A glutamate stood out on one strand of this site, its charged side chain surrounded by small and nonpolar neighbours. It belonged to the target, ribosomal RNA small subunit methyltransferase G from Planctomycetota.

Target sequence: MPIPEAARAALTRLELGVPDAALETLDAYLHRLLEVNQRMNLTAVREHDAAWLRLLVDALTALPGLPGAGADAGELPTGVIDVGSGGGLPGIPLAITRPDLSFTLLEATGKKARFLEETAAALGLANVAVLNARAETAGRDPALRERYGLAVSRAVGPMPVILELTLPLVAVGGRSLCMKGPRAEQELRDSGEALHRLGAGEVAVFDAYPEGFGNDLVVVSVVKASATPKKYPRAPGMPKAEPL

Starting design, a 94-residue minibinder: EEEEEKRKNFLKAIILHRLAILKMKKSGIYRKVRHIPVPELYPGGDDPFEMKSYEEFAEKLEEILEETDDEEEREEKLEELEDEVLEKFKEESE

The two are predicted to dock like this:
């Protein structure tokens, strides 16, 4: 199956280590996403070649932030949770490329969760589990709270909302890895109270693309340095209605 | 004693984060990284990771990751580095 020449060039230049076998599965995922998008409006991007660049390659820029195969310091869990997974971005592209890692796709909307389940099954993704729940509810569930080594997210909202929805799920020593636009840096400077209250310890921002790619996507890494107090996450809807 | 344990856990989390940051930088894609100053995380106004001593620790961490291939040896060196950072953090907290 022909992958757009521009997408192949981008993957090569970015040195992301995407196996050739994963490329066909990624393309199959993209076709499923675009077909369902006609009736579920999961993304504004409708054209296949543009979607490869704007959805798949964007998602894959998170790969270097994922846990490695080697030993880590201590007993950090290796599970990854995609908070607010929507149409599966970035979780499904990452799971296709890293079959060695377990992914939980957290999505509150029943229709979207069914799409994720059906897509993971159709693509044969043994390392994917779908959880149809609100992030606020998941973050209060003792079976899930602080049980993930990494939370990933895209298009969730402003940084204080992302932090409240993701950090309660992350184990101390783990990270929240957030895909954001170029305003993320300013949002973070204004998020100090949220960072402090939720247990964050350090924040770093990476440009997701080298200069000259024409893409100003950033990746935010937030370390969980202490446990999140029991009162967070607040009740469903509250983080968006009244961000910390 | 409980406060000592909290400080140890905080520092360990920061070291783990710095390891993750170094792995991301070495990927070839993340060529620029910016640490965002968040004064609320350091109420005294002192960000311990802006101190020269932590630049030294970052260099030592990078050296361990690049030069030590044996998993057991690497873990021992990382533990030694962690202890060194904890000791320095105590000294600078006074």
């Amino acid at each position: 199956m022909p992958i757009p020449e521009a997408a192949r060039a981008a993957l090569t230049r970015l040195e992301l280590g995407v196996p050739d076998a994963a490329l066909e599965t990624l393309d199959a995922y993209l076709h499923r996403l675009l077909e369902v998008n006609q009736r579920m409006n999961l993304t504004a991007v409708r054209e296949h070649d543009a979607a490869w660049l704007r959805l798949l390659v964007d998602a894959l820029t998170a790969l270097p932030g994922l846990p490695g195969a080697g030993a880590d310091a201590g007993e950090l869990p290796t599970g990854v949770i995609d908070v607010g997974s929507g149409g599966g971005l970035p979780g499904i592209p990452l799971a296709i490329t890293r079959p060695d890692l377990s992914f939980t796709l957290l999505e509150a909307t029943g229709k979207k969760a069914r799409f994720l389940e059906e897509t993971a099954a159709a693509l044969g993704l043994a390392n994917v589990a779908v959880l149809n729940a609100r992030a606020e509810t998941a973050g209060r569930d003792p079976a899930l709270r602080e049980r993930y080594g990494l939370a990933v997210s895209r298009a969730v909202g402003p940084m204080p909302v992302i932090l409240e929805l993701t950090l309660p799920l992350v184990a101390v020593g783990g990270r929240s890895l957030c895909m954001k636009g170029p305003r993320a840096e300013q949002e973070l400077r204004d998020s100090g109270e949220a960072l402090h209250r939720l247990g964050a310890g350090e924040v770093a921002v990476f440009d997701a693309y080298p200069e000259g790619f024409g893409n100003d996507l950033v990746v935010v890494s937030v370390v969980k340095a202490s446990a999140t107090p029991k009162k967070y996450p607040r009740a469903p809807g509250m983080p968006k209605a009244e961000p910390l | 004693e409980e406060e000592e344990e909290k400080r140890k856990n905080f520092l360990k989390a920061i070291i783990l984060h710095r390891l993750a940051i170094l792995k991301m930088k070495k990927s070839g894609i993340y060529r620029k990284v910016r640490h965002i100053p968040v004064p609320e995380l350091y109420p005294g106004g002192d960000d311990p990771f802006e101190m020269k001593s932590y630049e030294e620790f970052a260099e030592k961490l990078e050296e361990i990751l690049e030069e030590t291939d044996d998993e057991e040896e690497r873990e021992e060196k990382l533990e030694e580095l962690e202890d060194e950072v904890l000791e320095k953090f105590k000294e600078e907290s006074e």

That glutamate was Glu202, and the binder met its strand with a helix and a short strand of its own. All structures and binding effects here were computed, not observed. Below, replaced residues are the binder's, and the residues they touch are the target's.

## Round 1

The replacements were leucine 16 to valine, methionine 24 to glutamate and valine 33 to arginine. Leu16 had touched Ala73, Met24 had lain against Pro64, Gly65 and Phe206, and Val33 had also met Phe206. Predicted affinity fell sharply, and no reliable pose emerged. Two charges beside a nonpolar patch were a plausible cause.

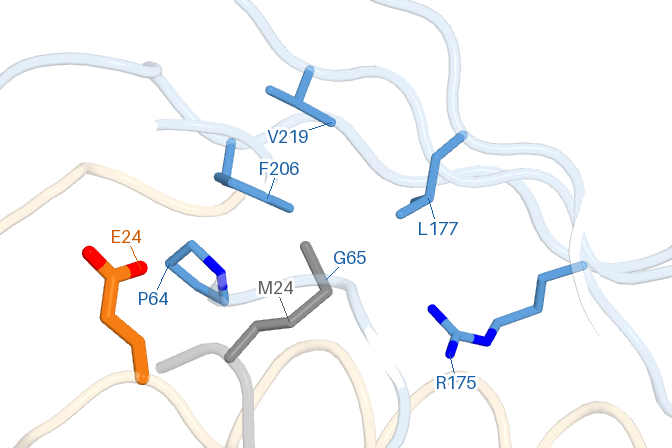
Methionine 24 to glutamate near Pro64, Gly65 and Phe206, with the old side chain gray, the new orange and the target blue. Each close-up shows one of several predicted models, with close polar atoms joined by dashes; the text goes by what most predictions agree on, which may be fewer bonds.

## Round 2

Histidine 17 to asparagine came with methionine 24 to glutamine, again on the nonpolar patch. His17, in the first helix, had hydrogen-bonded to Glu202 and Ser221 while resting against Arg175 and Val223. Predicted affinity dropped steeply, leaving the binding mode uncertain. Asparagine may have been too short for those bonds, or glutamine too polar for the patch.

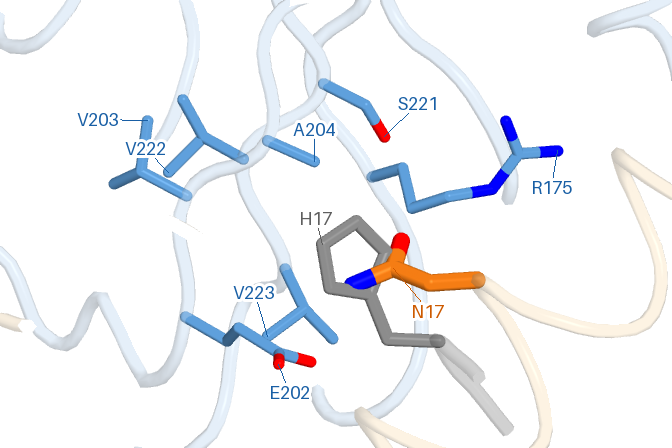
Histidine 17 to asparagine near Glu202 and Ser221, overlaid on the earlier pose.

## Round 3

This round changed isoleucine 14 to phenylalanine, alanine 20 to serine, glutamate 40 to alanine and leucine 41 to asparagine. Ile14 had touched Gly201 and Glu202; Ala20, Arg175; Glu40, Gly192; and Leu41, His196 and Gly201. Predicted affinity fell. Without a dependable pose, crowding at 14 and lost nonpolar contact at 41 remained guesses.

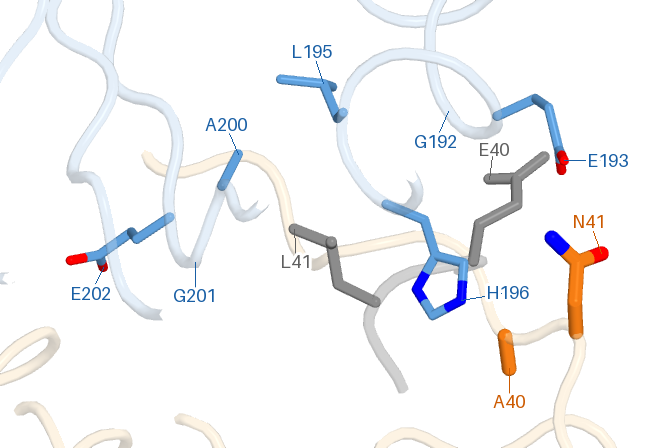
Leucine 41 to asparagine and glutamate 40 to alanine near Gly192 and His196, overlaid on the earlier pose.

## Round 4

Phenylalanine 10 to leucine altered a contact with Ala225, and histidine 17 to phenylalanine altered the partner of Glu202 and Ser221. A large fall in predicted affinity followed, with no settled placement. Phenylalanine's ring cannot make histidine's hydrogen bonds, which probably contributed.

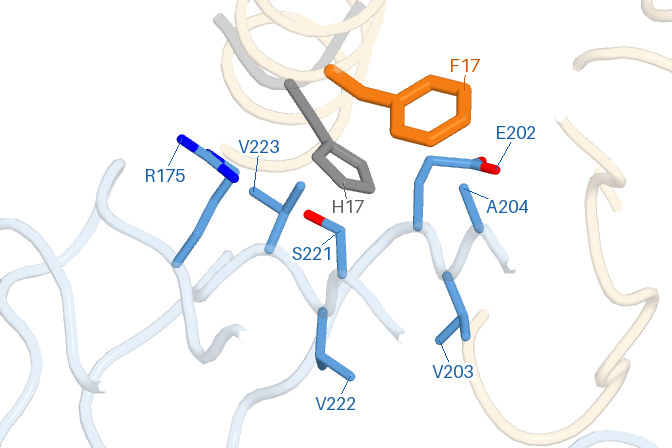
Histidine 17 to phenylalanine near Arg175, Glu202 and Ser221.

## Round 5

Histidine 17 to phenylalanine returned, alongside isoleucine 29 to lysine and glutamate 40 to lysine. Ile29 had nestled among Leu14, Thr61, Pro64 and Ala208, and Glu40 against Gly192. Predicted affinity declined and the pose was unresolved. Besides the change at 17, a charge in that largely nonpolar nook may have been costly.

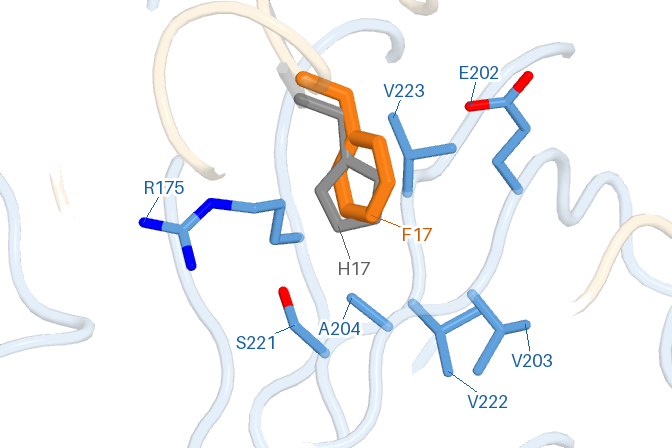
Histidine 17 to phenylalanine beside Glu202, Ser221 and Val223.

## Round 6

Here the replacements were isoleucine 21 to proline, lysine 25 to alanine and tyrosine 30 to phenylalanine. Ile21 had covered Ala204 and Phe206, which Lys25 only grazed. Tyr30 had hydrogen-bonded to the Thr61 backbone and touched Pro64, Phe206, Ala208 and Val219. Predicted affinity fell far, and no trustworthy complex formed. Proline, lacking a backbone NH, probably disturbed the helix.

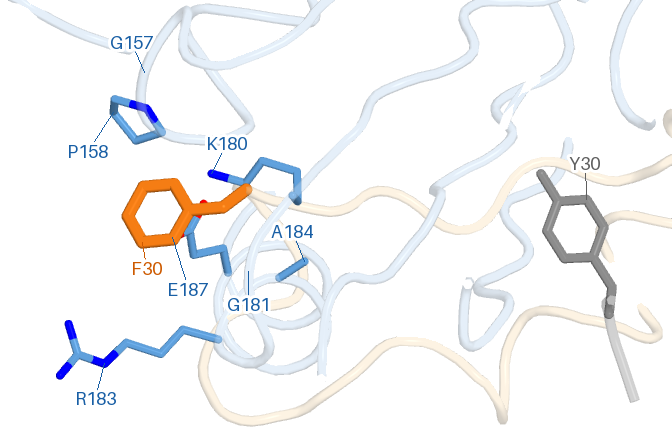
Tyrosine 30 to phenylalanine, overlaid on the earlier pose, with the target's Pro158, Lys180 and Arg183.

## Round 7

The first helix received phenylalanine 10 to tyrosine, arginine 18 to tyrosine, lysine 23 to glutamine and methionine 24 to glutamate. Phe10 had touched Ala225 and Met24 the nonpolar patch, while Arg18 and Lys23 had formed salt bridges with Glu202 and Asp72, respectively. The fall in predicted affinity was steep, and the pose doubtful. Removing two ion pairs while charging the patch could explain it.

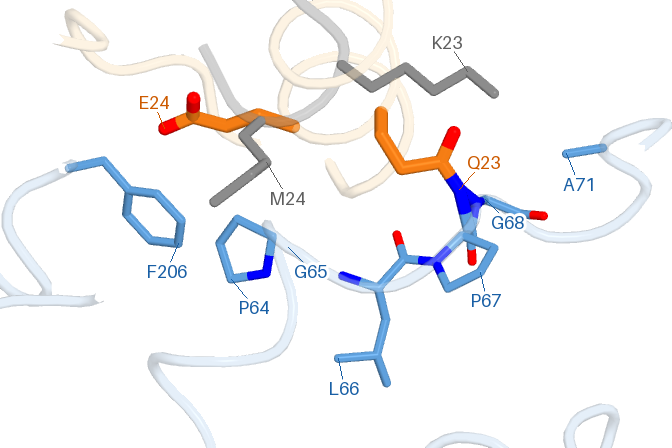
Methionine 24 to glutamate and lysine 23 to glutamine near Pro64, Gly65 and Phe206.

## Round 8

The changes were arginine 18 to lysine, arginine 31 to valine and arginine 34 to lysine. Arg18 had paired with Glu202, Arg31 had touched Pro210, and Arg34 had bridged Glu185 and Asp207. Predicted affinity sank sharply, with no clear binding mode. Lysine keeps the charge, but arginine's reach and forked tip may have mattered.

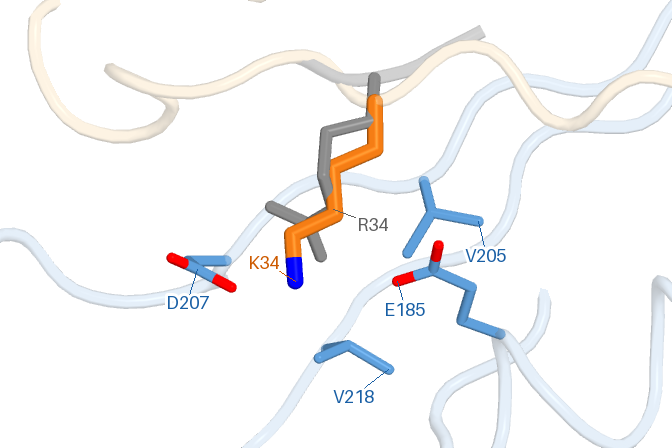
Arginine 34 to lysine near Glu185 and Asp207.

## Round 9

Histidine 17 to phenylalanine joined methionine 24 to threonine, lysine 32 to asparagine and phenylalanine 89 to tryptophan. His17 and Met24 had held their original contacts, Lys32 had skimmed Val205 through Asp207, and Phe89 had no lasting partner. Predicted affinity fell, again without a firm pose. The changes at 17 and 24 were the likeliest causes.

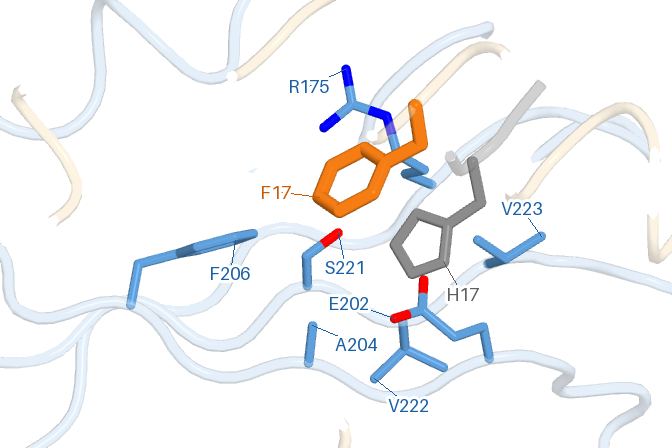
Histidine 17 to phenylalanine near Glu202, Phe206 and Ser221.

## Round 10

Histidine 35 to methionine was paired with phenylalanine 49 to methionine. His35, on the binder's strand, had hydrogen-bonded to Glu202, whereas Phe49 had no lasting partner. Predicted affinity rose, and this variant displaced the start as the best design so far. Met35 lay against Glu202 and Ala204, suggesting that nonpolar cover outweighed the lost bond. Met49 made no steady contact, though an indirect effect remained possible.

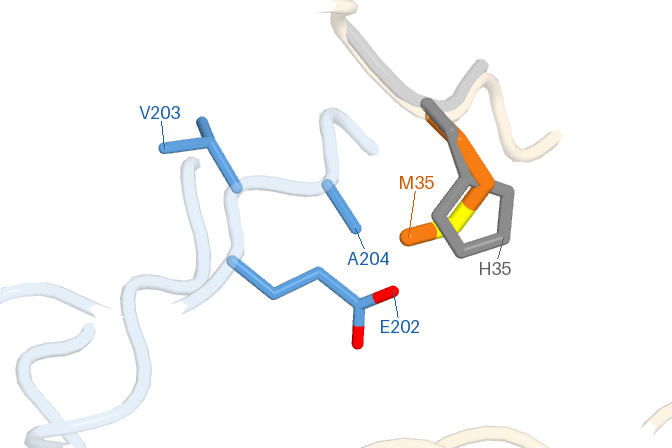
Histidine 35 to methionine near Glu202 and Ala204.

## Round 11

The replacements were leucine 16 to arginine, isoleucine 21 to valine, serine 27 to valine and isoleucine 36 to tyrosine. In the round 10 design, Leu16 had brushed Gly173 and Ser27 had brushed Pro64. Ile21 had covered Ala204 and Phe206, and Ile36 had touched Glu185, Leu188, Val203 and Val205.

Predicted affinity rose again, and all four were carried forward. Arg16 reached Leu76, Val21 kept Phe206, and Val27 settled on Pro64. Tyr36 gave up Leu188 but hydrogen-bonded to Glu185, retaining the backbone bond to Val203. The added bond and the packing at 16 and 27 may all have helped.

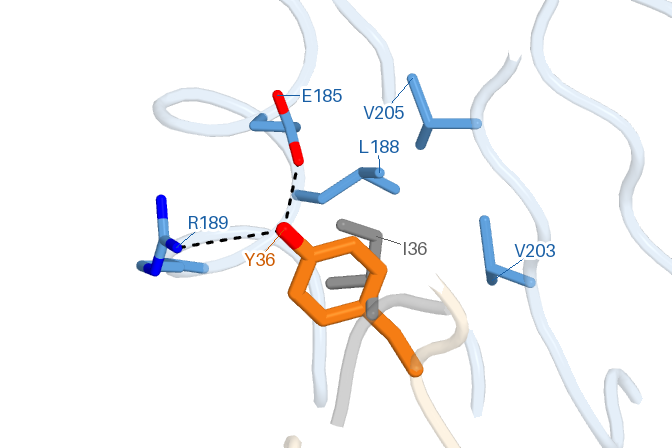
Isoleucine 36 to tyrosine near Glu185, Leu188 and Val205.

## Round 12

Next came arginine 16 to leucine, methionine 35 to glycine, leucine 41 to glycine and aspartate 46 to glutamate. Arg16 had touched Leu76, and Met35 had covered Glu202 and Ala204. Leu41 had only skimmed the helix around Gly192, while Asp46 had hydrogen-bonded to His196. Predicted affinity fell heavily, and no convincing pose remained. Glycine at 35 removed a packing side chain and may have loosened the strand.

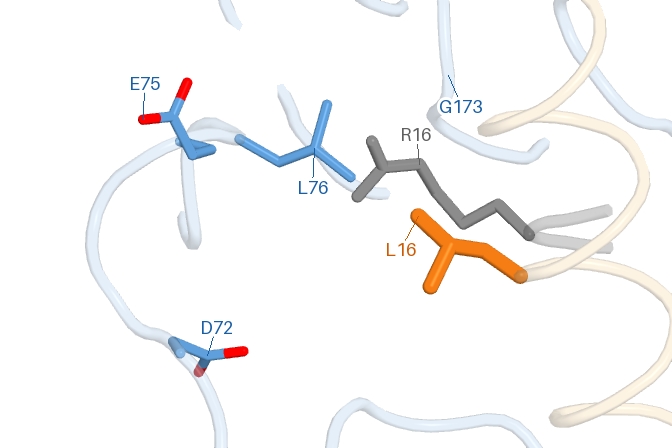
Arginine 16 to leucine near Asp72, Glu75 and Leu76.

## Round 13

This round tried alanine 13 to tyrosine, isoleucine 14 to methionine, arginine 31 to lysine and aspartate 47 to glutamine. Ala13 had touched Ala225; Ile14, Gly201 and Glu202; and Arg31, Pro210. Asp47 had hydrogen-bonded to His196.

Predicted affinity fell. Tyr13 added contacts with Val172 and Gly173, but Met14 and Gln47 only grazed their partners, and Lys31 had none. The binder's Asp46 also lost its bond to His196. These losses apparently outweighed the tyrosine's added surface.

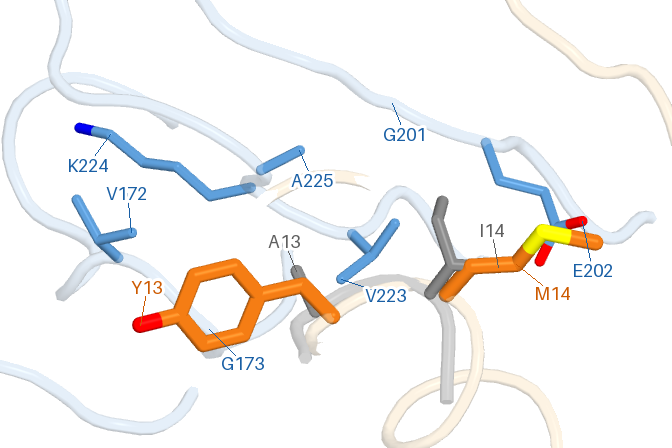
Alanine 13 to tyrosine and isoleucine 14 to methionine near Val172, Glu202 and Ala225.

## Round 14

The replacements were methionine 24 to isoleucine, tyrosine 30 to tryptophan and methionine 35 to leucine. Met24 had covered the nonpolar patch, and Met35 had covered Glu202 and Ala204. Tyr30 had bonded to the Thr61 backbone and touched Pro64, Phe206 and Val219.

Predicted affinity rose, making this the best design so far. Ile24 and Leu35 kept their predecessors' partners, while Trp30 lay in a different spot, against Leu14, Ala208, Tyr209 and Pro210. The binder's Arg31 gained Phe206, its Val21 lost that contact, and its Ile29 left Leu14 and Thr61. Repacking around the larger ring plausibly helped, although no replacement was tested alone.

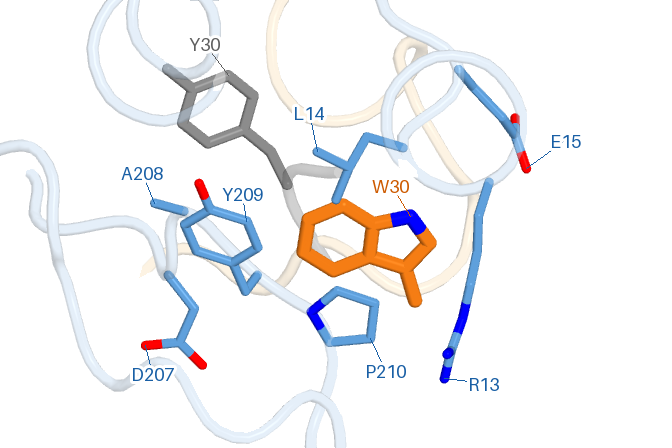
Tyrosine 30 to tryptophan near the target's Leu14, Tyr209 and Pro210, with the old binder overlaid on the new pose.

## Round 15

Histidine 17 to phenylalanine accompanied isoleucine 24 to valine, arginine 31 to asparagine and valine 38 to asparagine. His17 had still bonded to Glu202 and Ser221, and Ile24 had covered the patch. Arg31 had bonded to the Leu14 backbone and touched Pro64 and Phe206. Val38 had sat among Leu195, His196, Ala200 and Gly201. Predicted affinity plunged, and the pose became uncertain. Lost hydrogen bonds and weaker nonpolar packing probably combined.

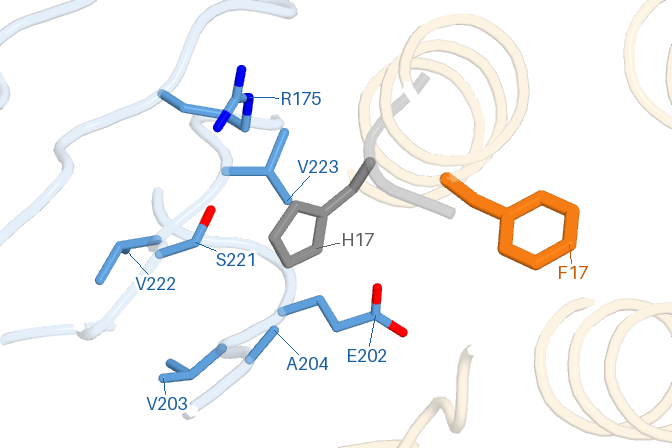
Histidine 17 to phenylalanine near Glu202 and Ser221, overlaid on the earlier pose.

## Round 16

Histidine 17 to phenylalanine was combined with tyrosine 36 to isoleucine. His17 had hydrogen-bonded to Glu202 and Ser221, and Tyr36 to Glu185. Predicted affinity fell. Phe17 kept histidine's neighbours and Ile36 regained Leu188, but all three side-chain bonds vanished. Packing shifted elsewhere too, yet the result suggested that filling these spaces was not enough.

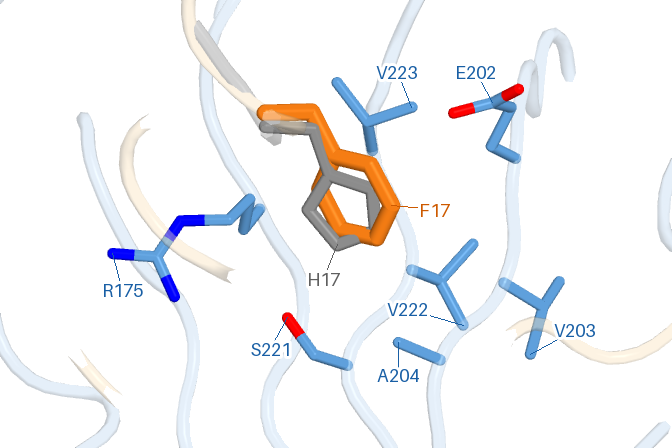
Histidine 17 to phenylalanine among Arg175, Glu202, Ala204 and Ser221.

## What the target wanted

The round 14 design was the best overall, with a confidently modelled interface and far higher predicted affinity than the start.

Final design: EEEEEKRKNFLKAIIRHRLAVLKIKKVGIWRKVRLYPVPELYPGGDDPMEMKSYEEFAEKLEEILEETDDEEEREEKLEELEDEVLEKFKEESE

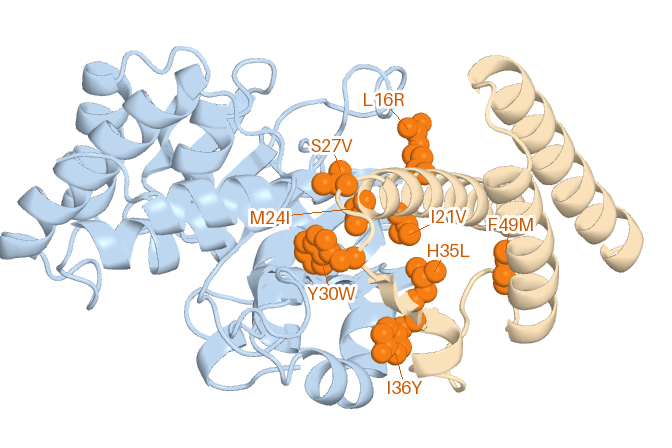
The final complex, with the target pale blue, the binder pale orange and side chains changed from the start as orange spheres.

The predictions favored polar partners for the target's acids: binder His17 for Glu202 and nearby Ser221, Arg18 for Glu202, Arg34 for Glu185 and Asp207, and Tyr36 for Glu185. Binder Asp46 and Asp47 bonded to His196, while the backbone at 34, 36 and 38 paired with the target's Val205, Val203 and Gly201.

Elsewhere they favored nonpolar cover: binder Ile24 and Val27 at the Pro64 patch, Trp30 against Tyr209 and Pro210, leucine or methionine at 35 over Ala204, and Val38 beside Leu195.

They disfavored designs that replaced His17, shortened the arginines at 31 or 34, made position 24 polar or charged, or put proline in the first helix or glycine in the strand. Because replacements always came in groups, these were patterns rather than isolated effects.